The target is an HNH endonuclease.

Target sequence: MKEDKAGKGAVRWADVIEITAVNLANKARATVASSNGQQVSRTVKNKDLRFAPADDFKKYIEALIKDQEGRCAITGIEMQHFGREDDPQLLCSLDRIDSDGHYEPGNLQIVCRFVNRWKSDTKDDEFRRLVALVRCAGDPG

Starting minibinder sequence: SRLSARERLLRVRAVFAPSAVAREVLRRLSRYLRRFYGIPADFERPDWSEEVAERAAPIVYRILRVIRGER

Backbone model:
């Protein structure tokens, strides 16, 4: 997919991946901000962003996308990128493997948006079993 | 396809109905349609109008095809 309809030359996939990573990092920062501003009267587990220096988070997300070869970590589906999608449900989405944990190395994967919505707070191993079950089921036609 | 949308959804239901674990797929599809599309297609109660089925079936089939690696 290197040659597309760009008028001034091929779009560099490194630049597409960087734009996606910036978008995902910004969404994660917004999530962290909303989780930290409440619940003084109750025990609520706050989510933190555990990357320093500041540019490391974006670079980490870029590395995840590259290591996953642009495919959803759970389903293997080729994901789409912000600003270039024809199906918003296939956009990259940042998933915490343990939904009670933080945004930190070892707790992150990139999945399709619909997968993120479908998985919700289900444990990662349980959700992977459901995906495998769909793949093994008969084709409804 | 020559099958009606309602018939297509009934086939999906039949694929996942045999076990409690497989029926969890149906429950999640029902929830997904309702929550993110506003479509009241519940696989536990397959009394869908044809209009509801016509809205739901393309979404369901696309999800299943994509998960299976078919584009």
């Amino acid at each position: 997919m290197k040659e597309d309809k760009a008028g001034k030359g091929a779009v560099r996939w490194a630049d597409v991946i960087e734009i996606t990573a910036v978008n995902l990092a910004n969404k994660a920062r917004a999530t962290v901000a909303s989780s930290n501003g409440q619940q003084v009267s109750r025990t609520v587990k706050n989510k933190d962003l555990r990357f320093a220096p500041a540019d490391d988070f974006k670079k980490y997300i870029e590395a995840l996308i590259k290591d996953q070869e642009g495919r959803c970590a759970i389903t293997g589906i080729e994901m789409q990128h912000f600003g270039r999608e024809d199906d918003p449900q296939l956009l990259c989405s940042l998933d915490r493997i343990d939904s009670d944990g933080h945004y930190e190395p070892g707790n992150l994967q990139i999945v399709c948006r619909f997968v993120n919505r479908w998985k919700s707070d289900t444990k990662d191993d349980e959700f992977r079993r459901l995906v495998a079950l769909v793949r093994c089921a008969g084709d409804p036609g | 396809s020559r099958l009606s949308a309602r018939e297509r959804l009934l086939r999906v239901r039949a694929v996942f109905a045999p076990s409690a674990v497989a029926r969890e797929v149906l429950r999640r599809l029902s929830r997904y349609l309702r929550r993110f599309y506003g479509i009241p297609a519940d696989f536990e109660r397959p009394d869908w109008s044809e209009e509801v089925a016509e809205r739901a079936a393309p979404i369901v089939y696309r999800i299943l095809r994509v998960i299976r690696g078919e584009r």

All structures and outcomes described here are computed predictions, and none has been tested by experiment.

The first mutant changes the binder's Y to H at position 32, in helix 2. Taken on its own, this appears to disfavor predicted binding strongly. Y32 hydrogen-bonds to the target's Q89 and rests against its W118, whereas the mutant cannot be placed reliably on the target. The smaller, more polar ring may cover W118 poorly. The starting design remains the baseline.

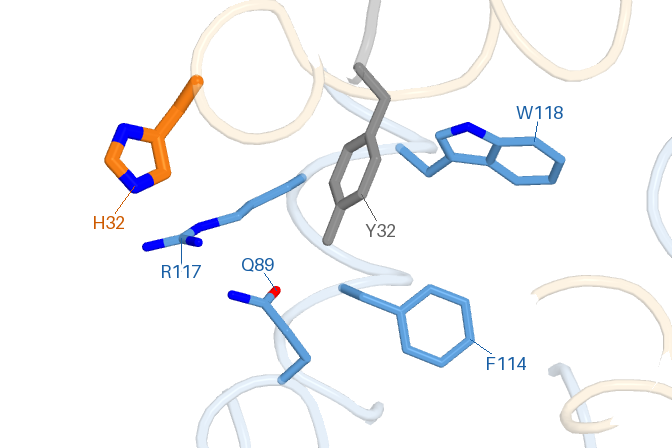
Y to H at position 32, overlaid on the earlier pose, with the old side chain gray, the new one orange, and target residues Q89, F114, R117 and W118 blue. Each close-up shows one of several predicted models, with close polar atoms joined by dashes; the text follows the consensus of the predictions, so the two can differ.

For R to W at position 28, also in helix 2, the predicted effect on binding is unfavorable. R28 hydrogen-bonds to the target's W118 and T122 and lies against W118 and L130. Tryptophan yields no dependable bound arrangement, perhaps because its rigid rings cannot fit where a flexible chain does. The change is dropped.

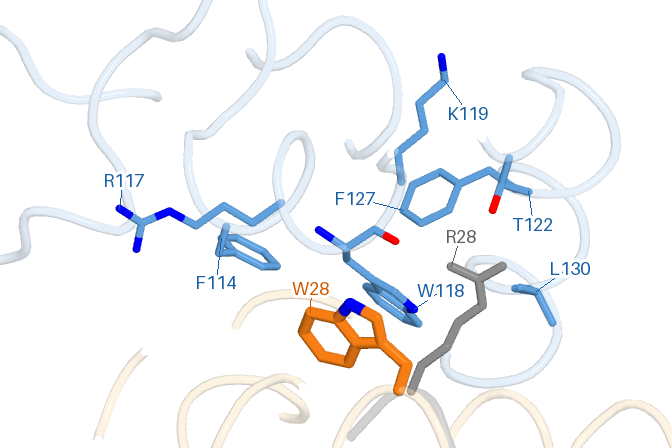
R to W at position 28, among target residues W118, T122, F127 and L130.

The mutant with R to Y at position 68, in helix 3, is expected to bind far less tightly than the baseline. R68 donates a hydrogen bond to the backbone of the target's G138. Tyrosine may be unable to reproduce it, although the mutant's placement is too uncertain to tell. Arginine stays.

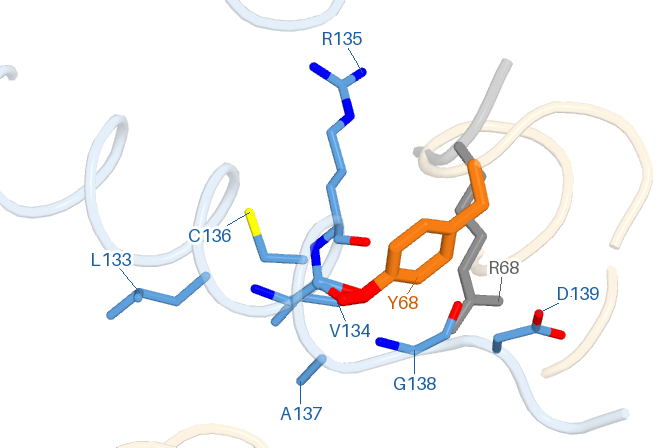
R to Y at position 68, beside the target segment from L133 to D139.

For F to M at position 16, in helix 1, the prediction is severely impaired binding. F16 covers a nonpolar patch formed by the target's L133, V134 and A137. Methionine is also nonpolar, yet gives no trustworthy complex, which suggests that the breadth or rigidity of the ring matters. The baseline stands.

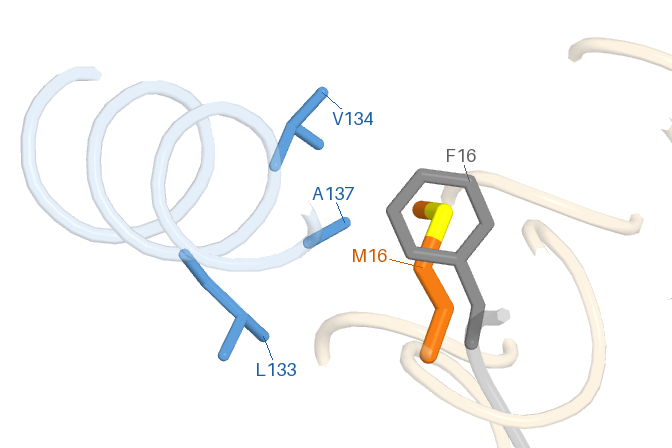
F to M at position 16, facing target residues L133, V134 and A137.

Against the baseline, R to L at position 28 is predicted to make a better binder. Leucine gives up arginine's hydrogen bonds, keeps contact with the target's W118 and L130, and adds F127. Elsewhere, binder V25 reaches target L130, binder R31 forms a salt bridge with target D121, and binder R35 hydrogen-bonds to target S120. A compact hydrocarbon seems to suit this nonpolar surface better than either a charge or tryptophan's bulk. This mutant becomes the baseline.

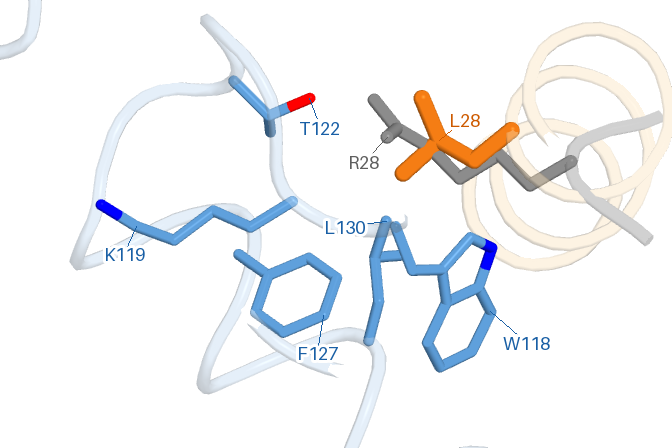
R to L at position 28, among target residues W118, T122, F127 and L130.

With V to L at position 15, in helix 1, the modelled association is about as strong as in the baseline. Valine touches the target's P140, and leucine extends to A137 and G138 as well. However, binder R68 loses its hydrogen bonds to the target backbone at V134 and G138, so gain and loss may cancel. Valine is retained.

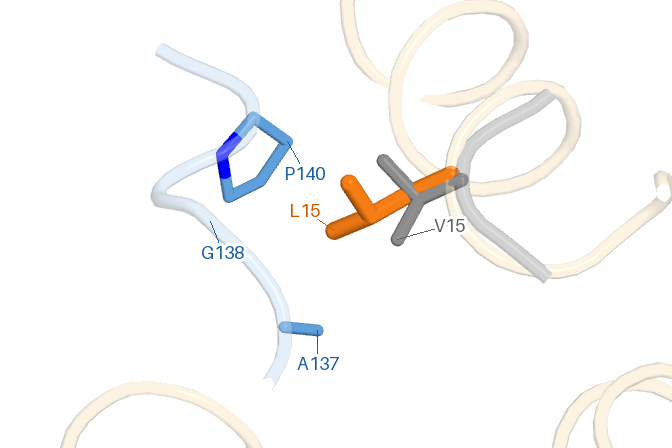
V to L at position 15, next to target residues A137, G138 and P140.

By itself, R to M at position 62, in helix 3, appears to weaken predicted binding. Arginine forms a salt bridge with the target's D87, which neutral methionine only grazes. New contact between binder V25 and target W118 apparently fails to repay the lost charge pairing, and the change is set aside.

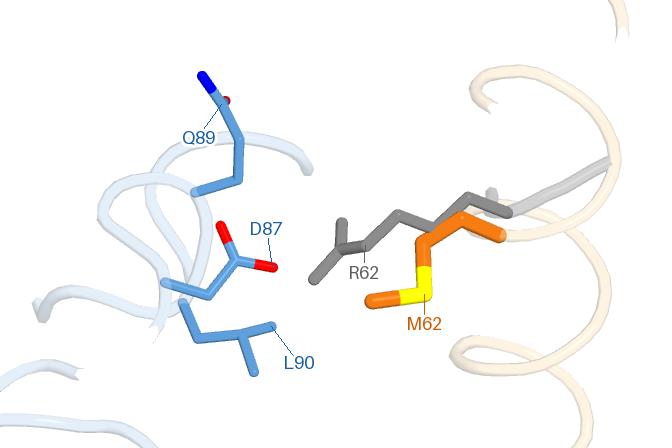
R to M at position 62, near target residues D87, Q89 and L90.

For F to W at position 36, in helix 2, the computed effect is favorable. Both rings lie against the target's R117, so the contacts alone do not explain the gain. A larger, more electron-rich ring may make a better partner for the positively charged side chain. W36 joins the baseline.

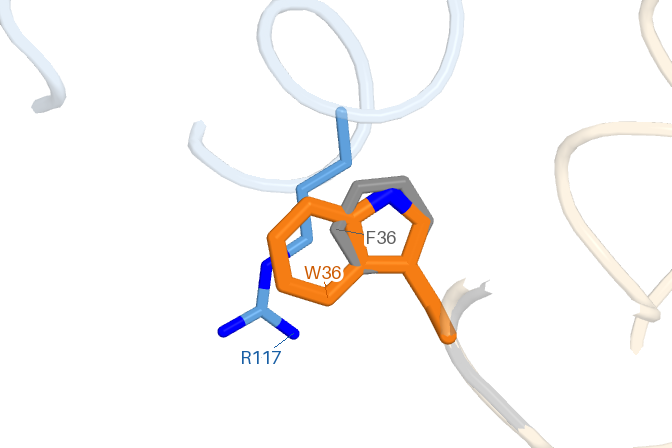
F to W at position 36, alongside target residue R117.

The mutant with V to L at position 66, in helix 3, is expected to bind more tightly than the baseline. In that baseline valine meets only the target's F114, while leucine reaches both F114 and L90. The extra length probably fills the space between these nonpolar side chains, and the change is carried forward.

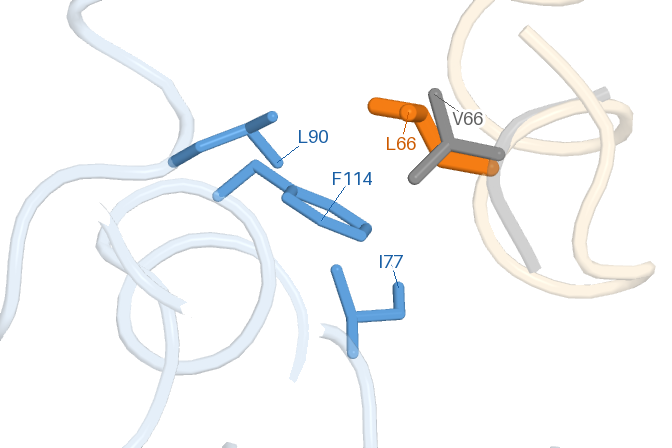
V to L at position 66, with target residues I77, L90 and F114.

Modelling F to E at position 16 gives greatly impaired binding. The ring rests on the target's V134 and A137, but glutamate scarcely reaches A137. Binder V15, L28 and R31 also lose their respective contacts with target P140, W118 and K119, although V25 gains one with W118. A carboxylate is costly to remove from water and probably finds no compensation on this patch. F16 stays.

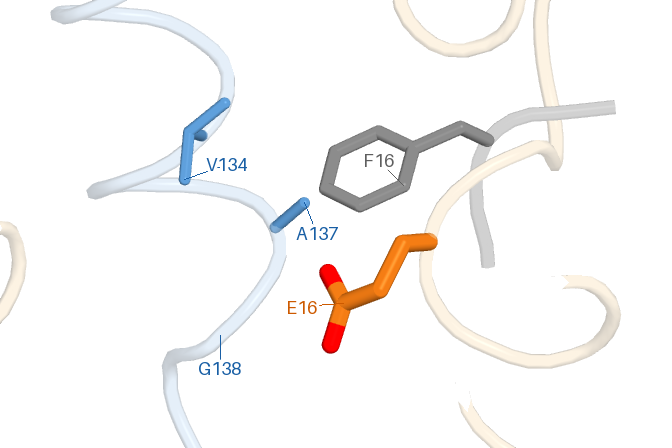
F to E at position 16, facing target residues V134, A137 and G138.

Relative to the baseline, R to W at position 68 is predicted to leave a much poorer binder. Arginine hydrogen-bonds to the target backbone at V134 and G138. Tryptophan keeps only the bond to V134, while spreading over V134, R135, A137 and G138. Meanwhile binder R11, V12 and V15 all lose the target's P140, suggesting that the bulky ring displaces the target's tail from helix 1. The change is not kept.

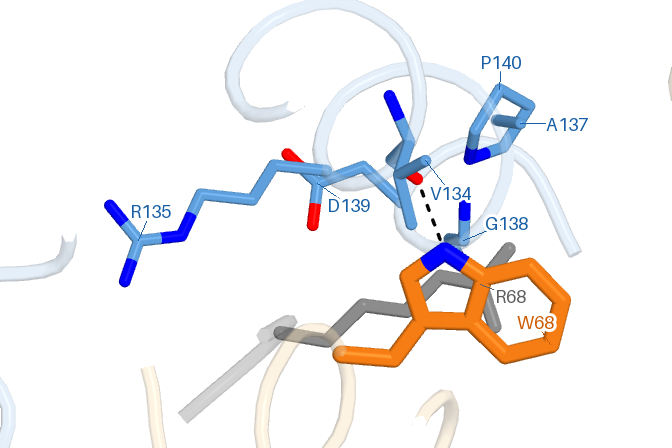
R to W at position 68, beside target residues V134, R135, G138 and P140.

With I to F at position 67, in helix 3, the modelled association is weaker than in the baseline. Isoleucine nestles among the target's F114, W118, V131, V134 and R135. Phenylalanine adds T75 and F127 and stops packing against R135, though its backbone still hydrogen-bonds there. Among other shifts, binder R31 and R68 lose hydrogen bonds to target K119 and G138, respectively. The ring may be too large to enter without disturbing its surroundings, and the baseline is unchanged.

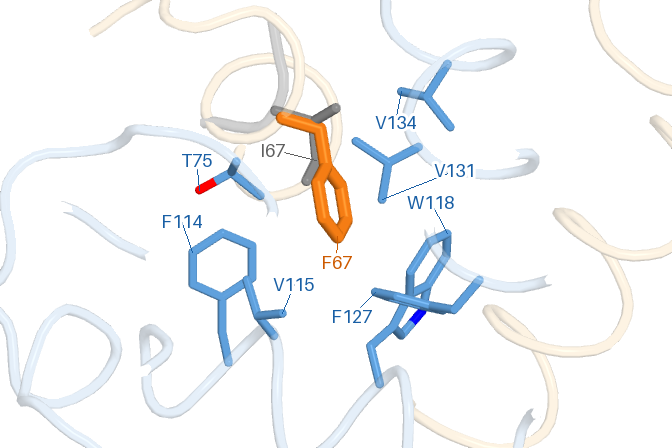
I to F at position 67, among target residues T75, F114, W118, F127 and V134.

Considered alone, R to F at position 68 appears to disfavor predicted binding heavily. No reliable complex emerges, so the new contacts are unknown. A phenyl ring cannot donate the hydrogen bonds that arginine offers the target backbone around V134 and G138, which is a plausible cause. R68 is kept.

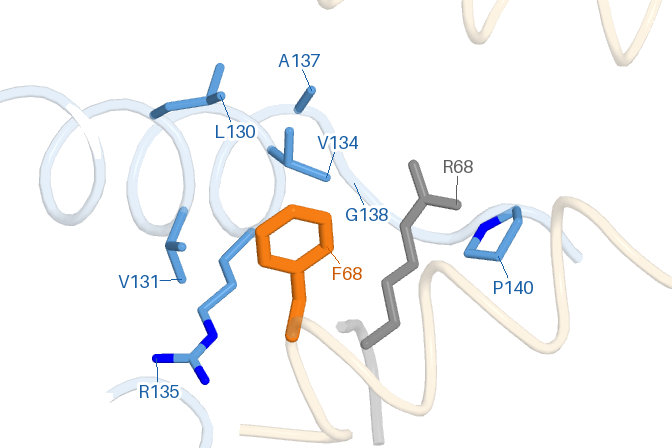
R to F at position 68, near target residues V134, R135, A137 and G138.

For I to V at position 67, the predicted effect is favorable. Valine gives up the target's V131 but preserves contact with F114, W118, V134 and R135, including the hydrogen bond from its own backbone to R135. No new contact accounts for the gain. Together with the phenylalanine result, it suggests a tight site where a smaller side chain seats more easily. V67 enters the baseline.

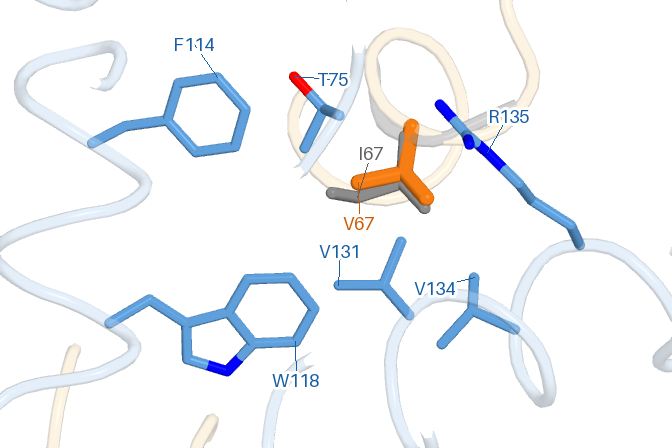
I to V at position 67, among target residues F114, W118, V131, V134 and R135.

The mutant with R to Q at position 35, in helix 2, is expected to bind about as well as the baseline. Arginine hydrogen-bonds to the target's S120, whereas glutamine merely brushes it. That bond seems to contribute little, perhaps because water can replace it. The baseline keeps R35.

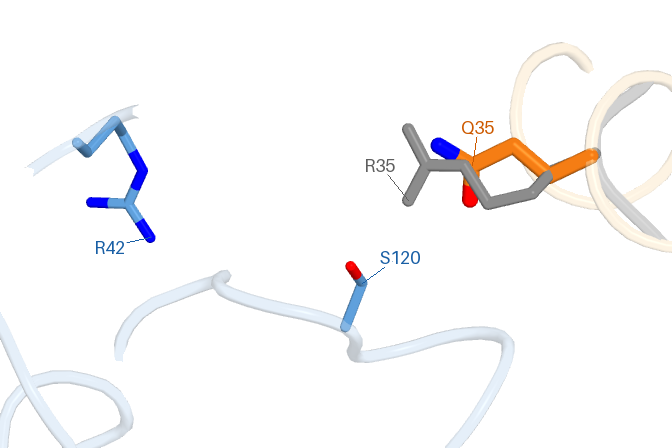
R to Q at position 35, with target residues R42 and S120.

For Y to M at position 32, the prediction is essentially unaltered binding. Methionine loses the hydrogen bond to the target's Q89 but, like tyrosine, lies against R117 and W118. Nonpolar coverage thus seems more important than that bond, consistent with histidine's poor showing in the starting design. Y32 remains.

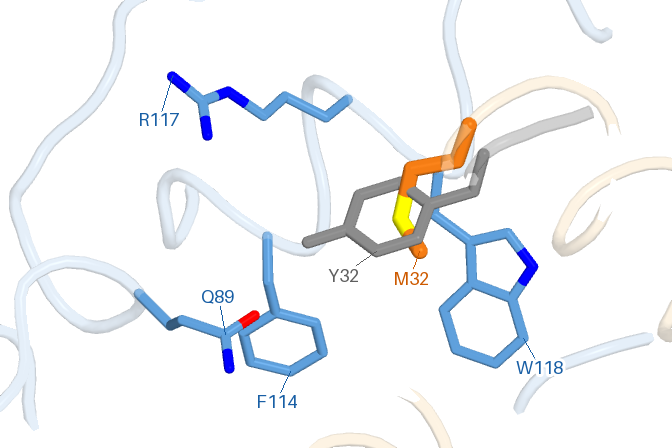
Y to M at position 32, beside target residues Q89, F114, R117 and W118.

Against the baseline, F to V at position 16 is predicted to make a far poorer binder. Phenylalanine spans the target's V134 and A137, while valine hardly meets A137. Binder L29 also loses target W118, and binder R68 loses a salt bridge with target D139. Valine is presumably too short to cover the patch, and the change is dropped.

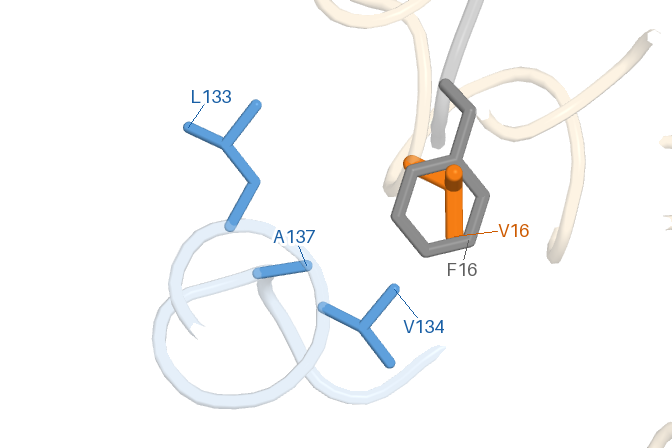
F to V at position 16, facing target residues L133, V134 and A137.

With V to L at position 12, in helix 1, the computed association is weaker than in the baseline. Either residue touches the target's P140, but with leucine, binder R11 loses that proline and binder R68 loses its salt bridge to target D139. The longer side chain may nudge the target's tail out of place. V12 is retained.

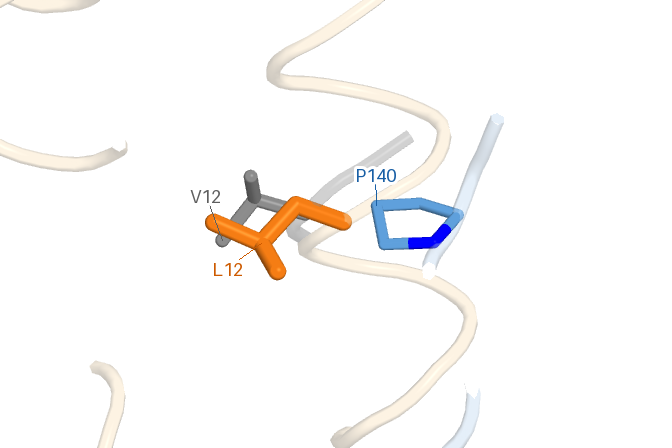
V to L at position 12, against target residue P140.

The best design of the series combines R to L at position 28, F to W at position 36, V to L at position 66 and I to V at position 67. It is predicted to bind far better than the start, and its interface is modelled with confidence.

Final sequence: SRLSARERLLRVRAVFAPSAVAREVLRLLSRYLRRWYGIPADFERPDWSEEVAERAAPIVYRILRLVRGER

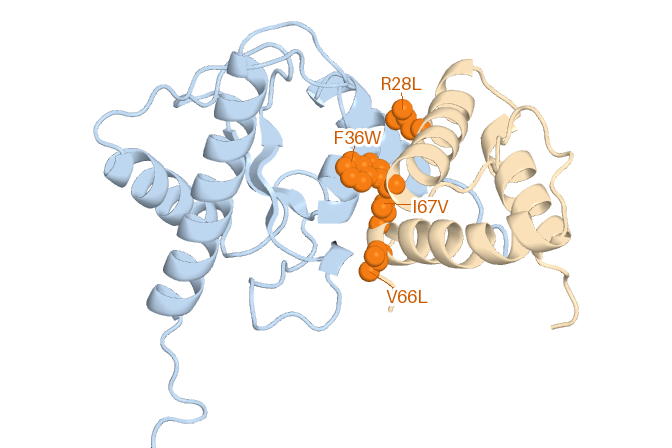
The final complex, with the target pale blue, the binder pale orange and the side chains that differ from the start shown as orange spheres.

For this target, the predictions favor nonpolar side chains closely matched in size to the surface formed by its L90, F114, W118, F127, V134 and A137. On the binder, that means phenylalanine at 16, leucine at 28 and 66, and the smaller valine at 67. Tryptophan at 36 suits the target's R117, and either tyrosine or methionine at 32 covers R117 and W118. Around this core, the predictions favor arginine at 62, paired with the target's D87, and at 68, holding the target backbone and D139. Binder positions 15 and 35 tolerate leucine and glutamine, respectively.

The changes to avoid, by the same predictions, are aromatic residues at 68, methionine, glutamate or valine at 16, histidine at 32, loss of the charge at 62, and excess bulk at 12, 28 or 67. Extra local contact seems to be worth little when it costs interactions elsewhere, particularly along the target's tail from G138 to P140.